Side-chain chemistry of a minibinder against a Paenibacillus DUF2508 protein

A binder for the DUF2508 domain-containing protein from Paenibacillus has to cover a largely helical surface where aromatic and aliphatic side chains lie among acids and lysines. The chemical problem is to bury the oily groups while leaving nearby charges with either water or a partner. All structures and binding changes described here are computational predictions, not experimental observations.

Target sequence: MDKAGEGMRRLSEEEKDELSKKQALKQEIKETLTEWENANRFFHHAVGKEQVDYAIYNIITAEKRYDMLLGKAKQMQGPWPKWEGIVK

Starting binder, 94 residues: SSKEIEKLIKEAQKLIEESEKSGKVDMKRVKSIAERAYNYIKKNGVDDKILEKRVISLIAFAEASLKYPMSFKLQLEVAKVLKDILENILDVVQ

The binder meets the target through helix 3, helix 4 and the loop between them. Each candidate is made from the best design so far and compared with it. Residues belong to the binder unless identified as the target's.

Candidate 1 carries p.Phe61Ala in helix 3, where the phenyl ring lies against target Phe43, Ile56 and Ile59. The modelled interaction gets much stronger, and the mutation is kept. Alanine retains only target Ile56, but Arg54, Ser57 and Ala64 gain contacts with target Tyr66, Trp36 and Phe43, respectively. The rigid ring probably keeps the rest of the helix from settling.

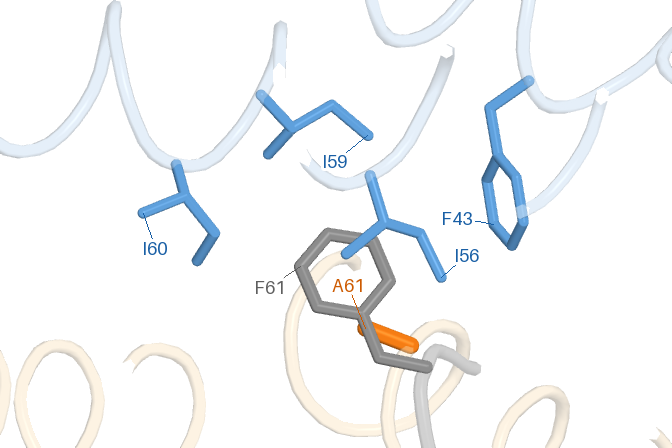
The p.Phe61Ala site with target Phe43, Ile56, Ile59 and Ile60, showing the old side chain in gray, the new in orange and target residues in blue. Throughout, dashed lines are the polar contacts of just the one model drawn; a bond that most other predictions lack is treated as absent in the text.

In candidate 2, p.Leu74Thr replaces a helix 4 leucine that touches target Asp53, Ile56 and Tyr57. This greatly weakens the modelled interaction. Threonine hydrogen-bonds to target Asp53 and keeps Ile56 but loses Tyr57, suggesting that a polar bond poorly replaces leucine's hydrophobic reach.

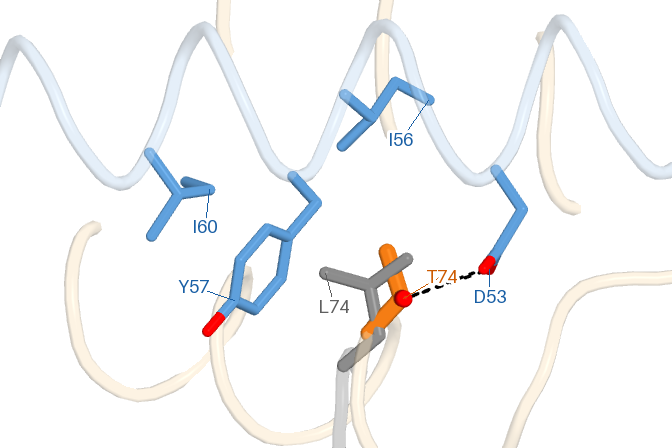
p.Leu74Thr with target Asp53, Ile56, Tyr57 and Ile60.

Ile85 only grazes target Glu63, and candidate 3 changes it by p.Ile85Arg. The modelled interaction becomes far weaker. Arginine forms salt bridges with target Glu63 and Asp67, but Asn88 loses its hydrogen bond to that aspartate, and contacts with target Tyr66 and Lys49 disappear. Accommodating the arginine may shift the wider interface.

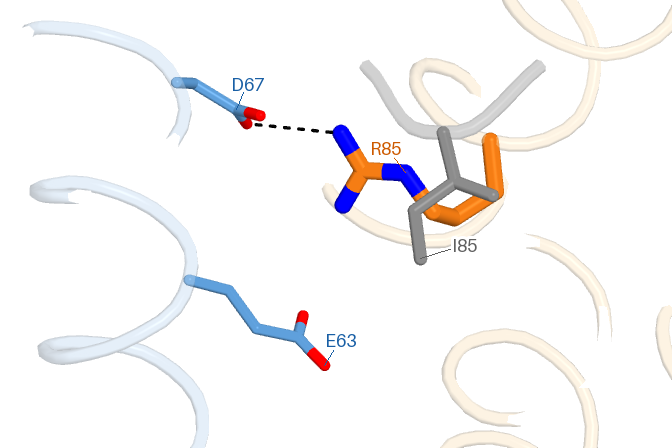
p.Ile85Arg with target Glu63 and Asp67.

Candidate 4, p.Ala64Trp, enlarges a helix 3 residue resting against target Phe43. The result is a much weaker modelled interaction. Tryptophan additionally reaches target Val52, while Tyr68 loses its hold on target Gly48, Lys49 and Val52. The indole appears to displace the binder's loop.

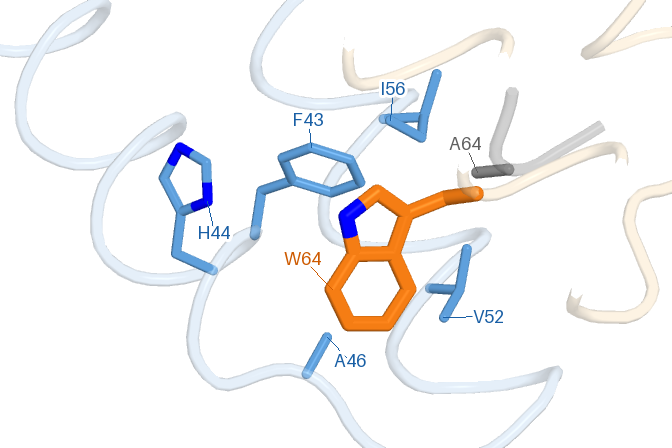
p.Ala64Trp with target Phe43, Val52 and their neighbours.

Candidate 5 combines p.Pro69Gly, at a loop contact with target Lys49, and p.Val78Ala, at a helix 4 contact with target Ile60. The modelled interaction weakens. Both contacts become marginal, although Met70, Leu74 and Glu77 gain others. A looser loop, lost hydrophobic burial or both could be responsible.

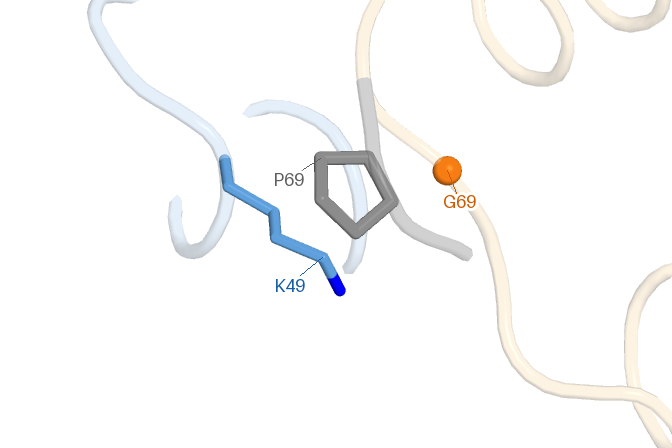
p.Pro69Gly beside target Lys49.

Arg54 in helix 3 lies along target Trp36, Glu63 and Tyr66 and forms salt bridges with target Glu63 and Asp67. With p.Arg54Tyr in candidate 6, the modelled interaction is far weaker. The binder cannot be placed reliably, so there are no new contacts to interpret, though lost charge pairing is a plausible cause.

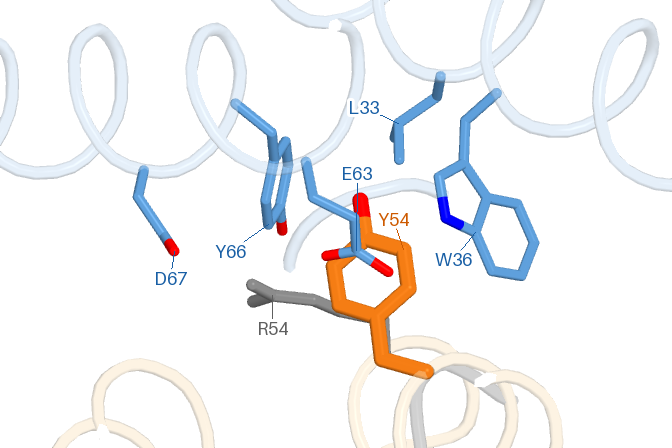
p.Arg54Tyr laid onto the earlier design's pose, with target Trp36, Glu63, Tyr66 and Asp67.

Candidate 7 introduces p.Glu77Met at a glutamate that pairs with target Lys64. The modelled interaction gets weaker. Methionine lies against target Tyr57 and Ile60, but this nonpolar contact apparently does not repay the lost salt bridge.

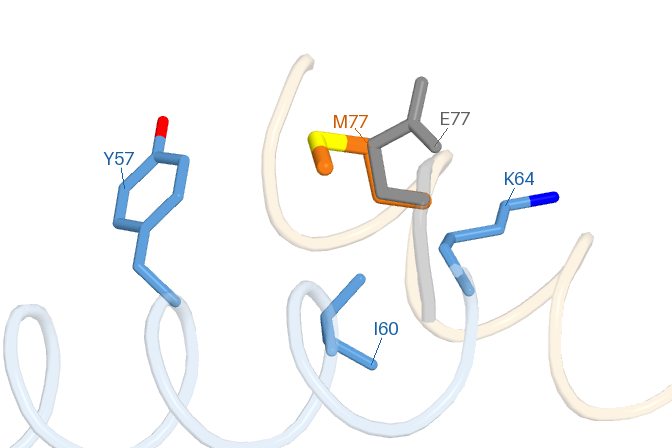
p.Glu77Met with target Tyr57, Ile60 and Lys64.

In candidate 8, p.Asp84Ser replaces a helix 4 aspartate close to target Asp67. The modelled interaction strengthens, and Ser84 joins Ala61 in the best design so far. Serine hydrogen-bonds to target Asp67, while Ile50 loses contact with target Tyr66. Exchanging repulsion between carboxylates for a hydrogen bond likely explains the gain.

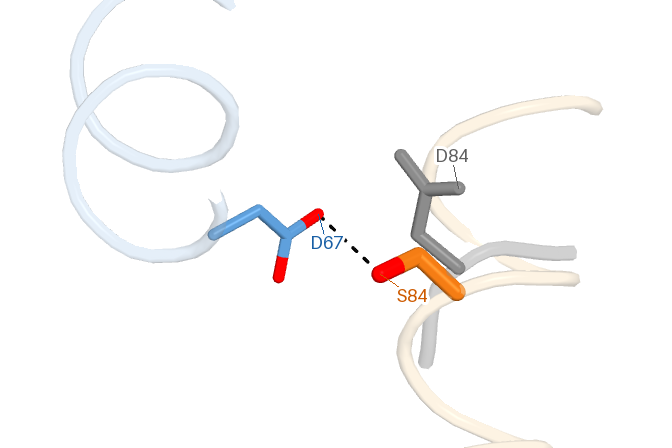
p.Asp84Ser beside target Asp67.

Candidate 9 applies p.Leu74Lys to the leucine, which now touches target Ile56 and Tyr57. A weaker modelled interaction follows. Lysine forms a salt bridge with target Asp53 and hydrogen-bonds to its backbone, but leaves target Tyr57. Arg54 also loses its bridge to target Asp67, and Val81 its contact with target Ile60, so the new pairing seems to cost more than it brings.

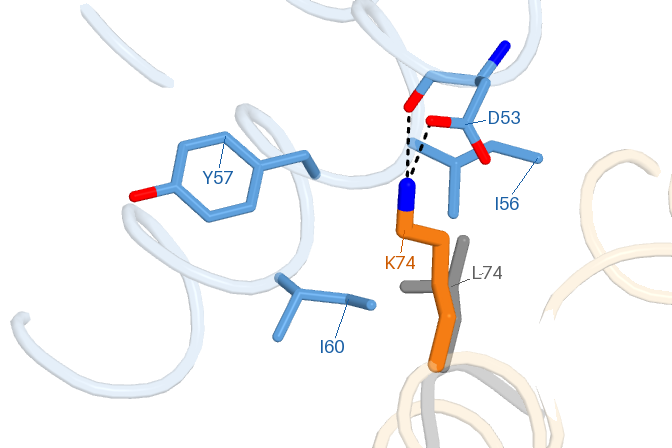
p.Leu74Lys among target Asp53, Ile56, Tyr57 and Ile60.

Candidate 10 pairs p.Ala61Gln with p.Leu74Ile. Both original residues touch target Ile56, and the leucine also meets target Tyr57. The modelled interaction is essentially unchanged, and neither mutation is kept. Glutamine extends to target Ile59, while isoleucine preserves leucine's partners. Both may be tolerated, or their effects may cancel.

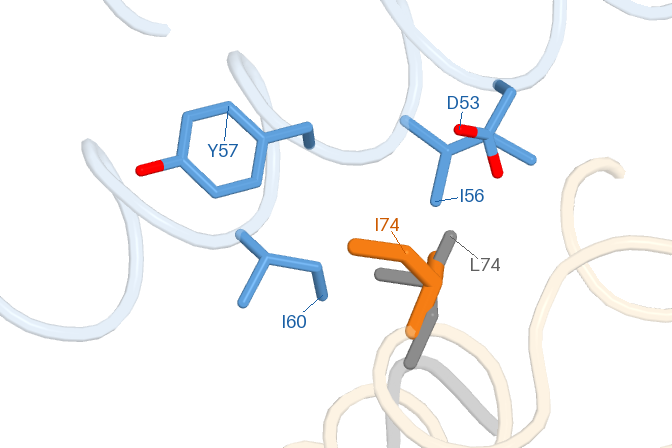
p.Leu74Ile with target Asp53, Ile56, Tyr57 and Ile60.

Candidate 11 makes p.Leu74Thr with Ser84 present, again altering the contact with target Ile56 and Tyr57. The modelled interaction comes out weaker. Threonine holds only target Ile56, and although Glu77 gains target Ile60, the shorter side chain probably leaves the patch less well covered.

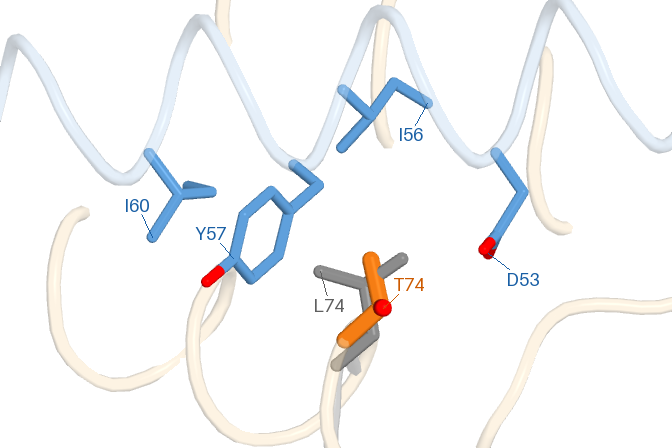
p.Leu74Thr facing target Asp53, Ile56, Tyr57 and Ile60.

In candidate 12, p.Ala60Ser changes a contact with target Phe43, and p.Asp91Asn neutralizes the salt-bridge partner of target Lys74. The modelled interaction stays about the same, and the pair is not carried forward. Serine still meets the ring, asparagine only skims the lysine, and Ile50 regains target Tyr66. This outlying salt bridge may matter little, though it is not tested alone.

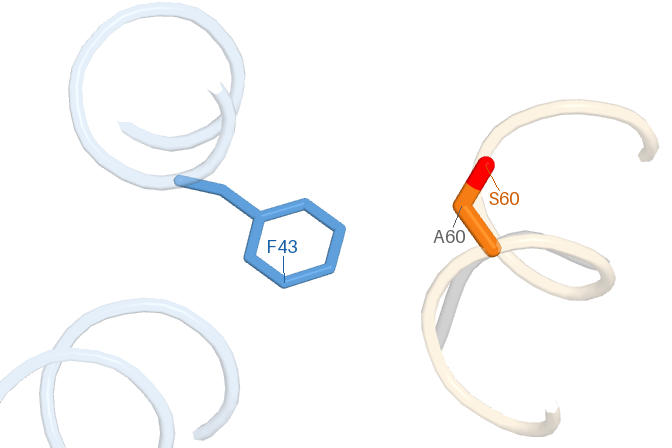
p.Ala60Ser beside target Phe43.

Candidate 13 brings p.Arg54Tyr into the Ser84 design, where arginine touches target Trp36 and Tyr66 and pairs with target Glu63 and Asp67. The modelled interaction weakens sharply. Tyrosine keeps the packing partners but forms no salt bridges, and Ser57 switches its hydrogen bond from target Asn40 to target Glu63. This points to a need for positive charge as well as bulk.

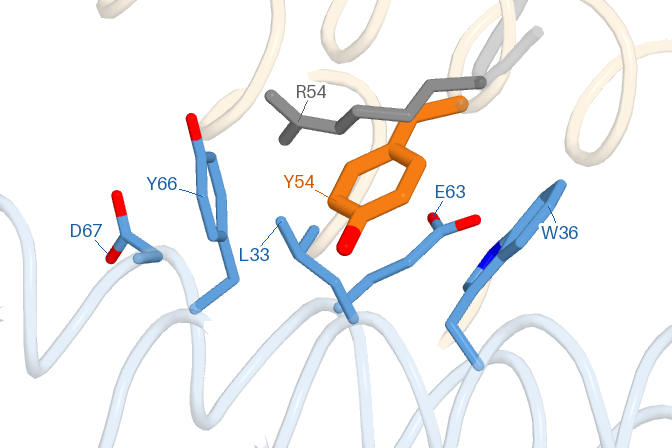
p.Arg54Tyr with target Leu33, Trp36, Glu63, Tyr66 and Asp67.

With p.Leu74Phe, candidate 14 puts a ring where leucine meets target Ile56 and Tyr57. The modelled interaction is much weaker. Phenylalanine keeps both partners and adds target Ile60, so the contacts do not explain the result. Its shape may simply fit poorly.

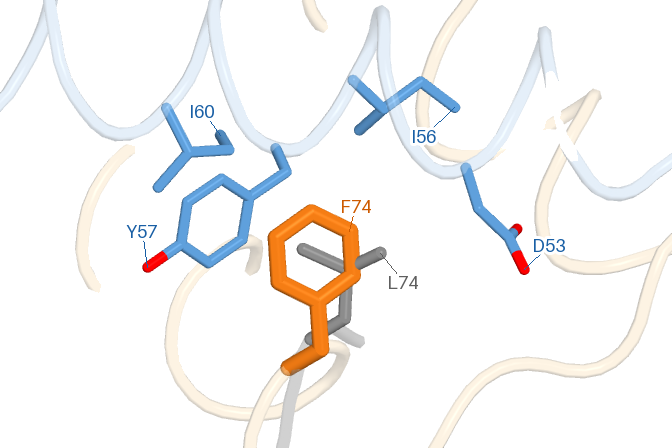
p.Leu74Phe among target Asp53, Ile56, Tyr57 and Ile60.

Candidate 15 combines p.Tyr68Glu, at the loop contact with target Gly48, Lys49 and Val52, and p.Leu74Pro, opposite target Ile56 and Tyr57. Together they weaken the modelled interaction. Glutamate hardly reaches the target, whereas proline keeps leucine's partners and adds target Asp53. Ser71 gains hydrogen bonds, but Ala60, Ala61 and Val78 lose their hydrophobic contacts. Either the missing ring or a proline-distorted helix could be the cause.

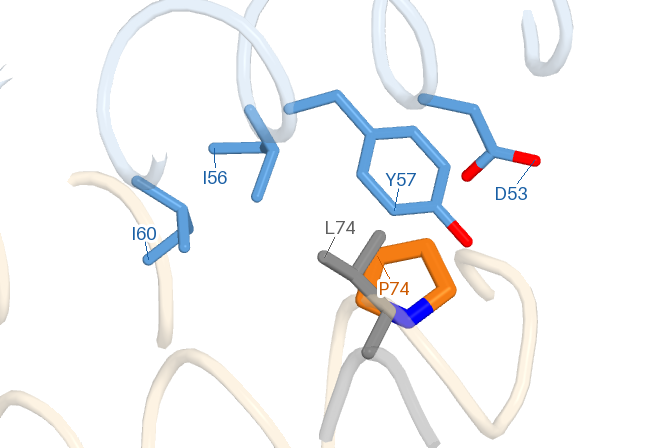
p.Leu74Pro with target Asp53, Ile56, Tyr57 and Ile60.

Val81 in helix 4 sits against target Ile60 and Glu63. Under p.Val81Tyr in candidate 16, the modelled interaction gets far weaker. Tyrosine hydrogen-bonds to target Glu63, but both it and Val78 lose target Ile60, and Tyr68 loses target Lys49. The large ring probably props the helices apart.

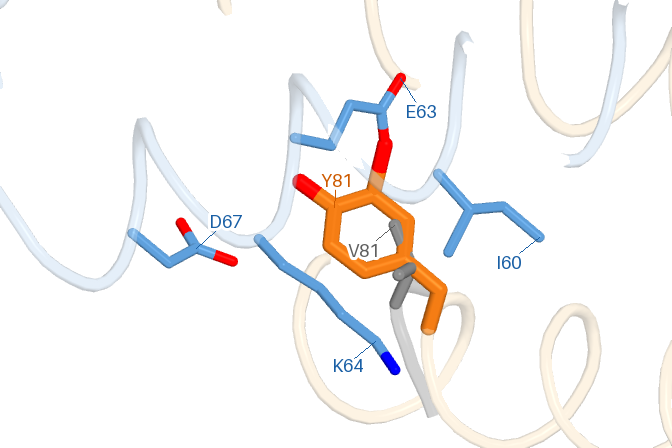
p.Val81Tyr with target Ile60, Glu63, Lys64 and Asp67.

Candidate 17, p.Ser57Asn, alters a helix 3 serine that touches target Trp36 and hydrogen-bonds to target Asn40. The modelled interaction weakens greatly. Asparagine preserves both interactions and presses against target Asn40, while Ala61 loses target Ile56. These modest changes explain little, though the space may be too tight for an amide.

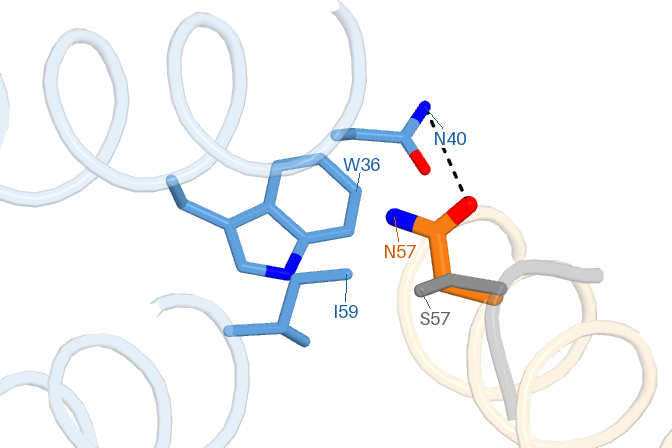
p.Ser57Asn with target Trp36, Asn40 and Ile59.

Candidate 18 carries p.Ala61Met and p.Ser65Ile, a turn apart on helix 3. The alanine touches target Ile56, and the serine has no consistent partner. The modelled interaction gets stronger, and both mutations are kept. Met61 spans target Ile56, Ile59 and Ile60, Ile65 meets target Ile56, and Met70 gains target Val52 and Asp53, although Arg54 loses its bridge to target Asp67. Flexible methionine may fill space that phenylalanine fits badly, but the gain cannot be assigned to either mutation alone.

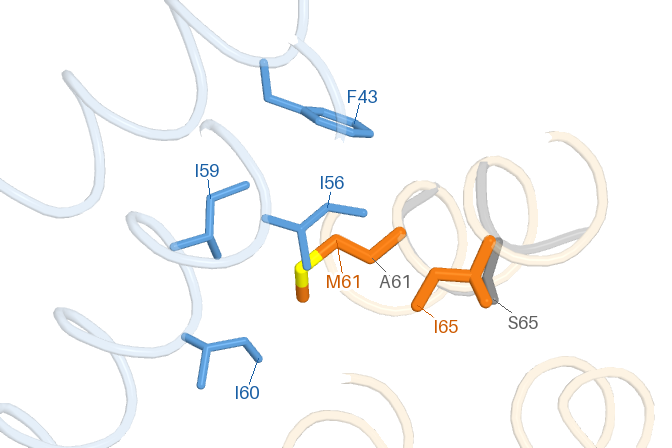
p.Ala61Met and p.Ser65Ile with target Phe43, Ile56, Ile59 and Ile60.

In candidate 19, p.Ser71Met changes a loop residue that brushes target Tyr57, and p.Glu77Ile removes the charged partner of target Lys64. The modelled interaction holds roughly steady, and neither is kept. Met71 finds no lasting contact, while Ile77 rests against target Ile60. That packing may offset the lost salt bridge, but the mutations' effects cannot be separated.

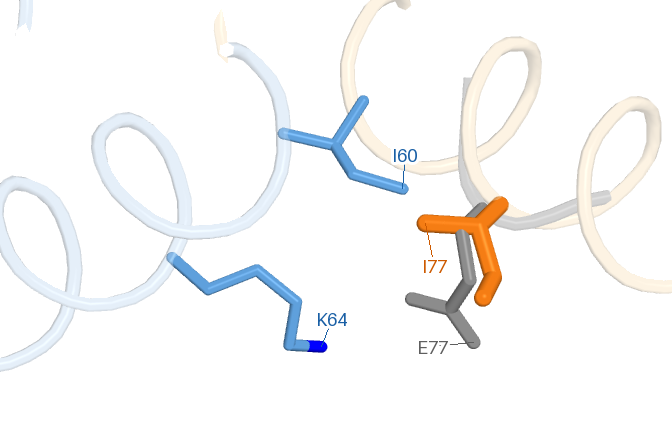
p.Glu77Ile with target Ile60 and Lys64.

The best design overall is candidate 18, which differs from the start by p.Phe61Met, p.Ser65Ile and p.Asp84Ser. Its modelled interaction is much stronger than the starting binder's, and its interface is predicted with confidence.

Final sequence: SSKEIEKLIKEAQKLIEESEKSGKVDMKRVKSIAERAYNYIKKNGVDDKILEKRVISLIAMAEAILKYPMSFKLQLEVAKVLKSILENILDVVQ

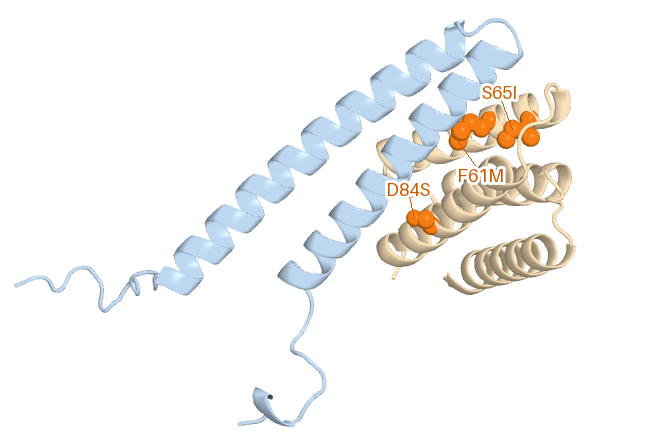
The whole final complex, with the target in pale blue, the binder in pale orange and side chains that differ from the start as orange spheres.

The predictions favor a binder that covers target Ile56, Tyr57, Ile59 and Ile60 with nonaromatic hydrophobic side chains: Met61 together with Ile65, plus Leu74, Val78 and Val81. At position 74, leucine does better than threonine, lysine or phenylalanine, and isoleucine may be tolerated. Small residues suit positions 57, 60 and 64, where helix 3 passes target Trp36, Asn40 and Phe43, while Tyr68 and Met70 cover the area around target Val52.

Near target Glu63 and Asp67, the predictions favor positively charged Arg54 and a neutral hydrogen-bonding residue such as Ser84. Glu77 suits target Lys64, though its salt bridge may be replaceable, as may that of Asp91. The changes to avoid, by the same predictions, are aromatic rings at positions 54, 61, 64, 74 and 81, an acid facing target Asp67, and new salt bridges or hydrogen bonds that come at the expense of existing packing.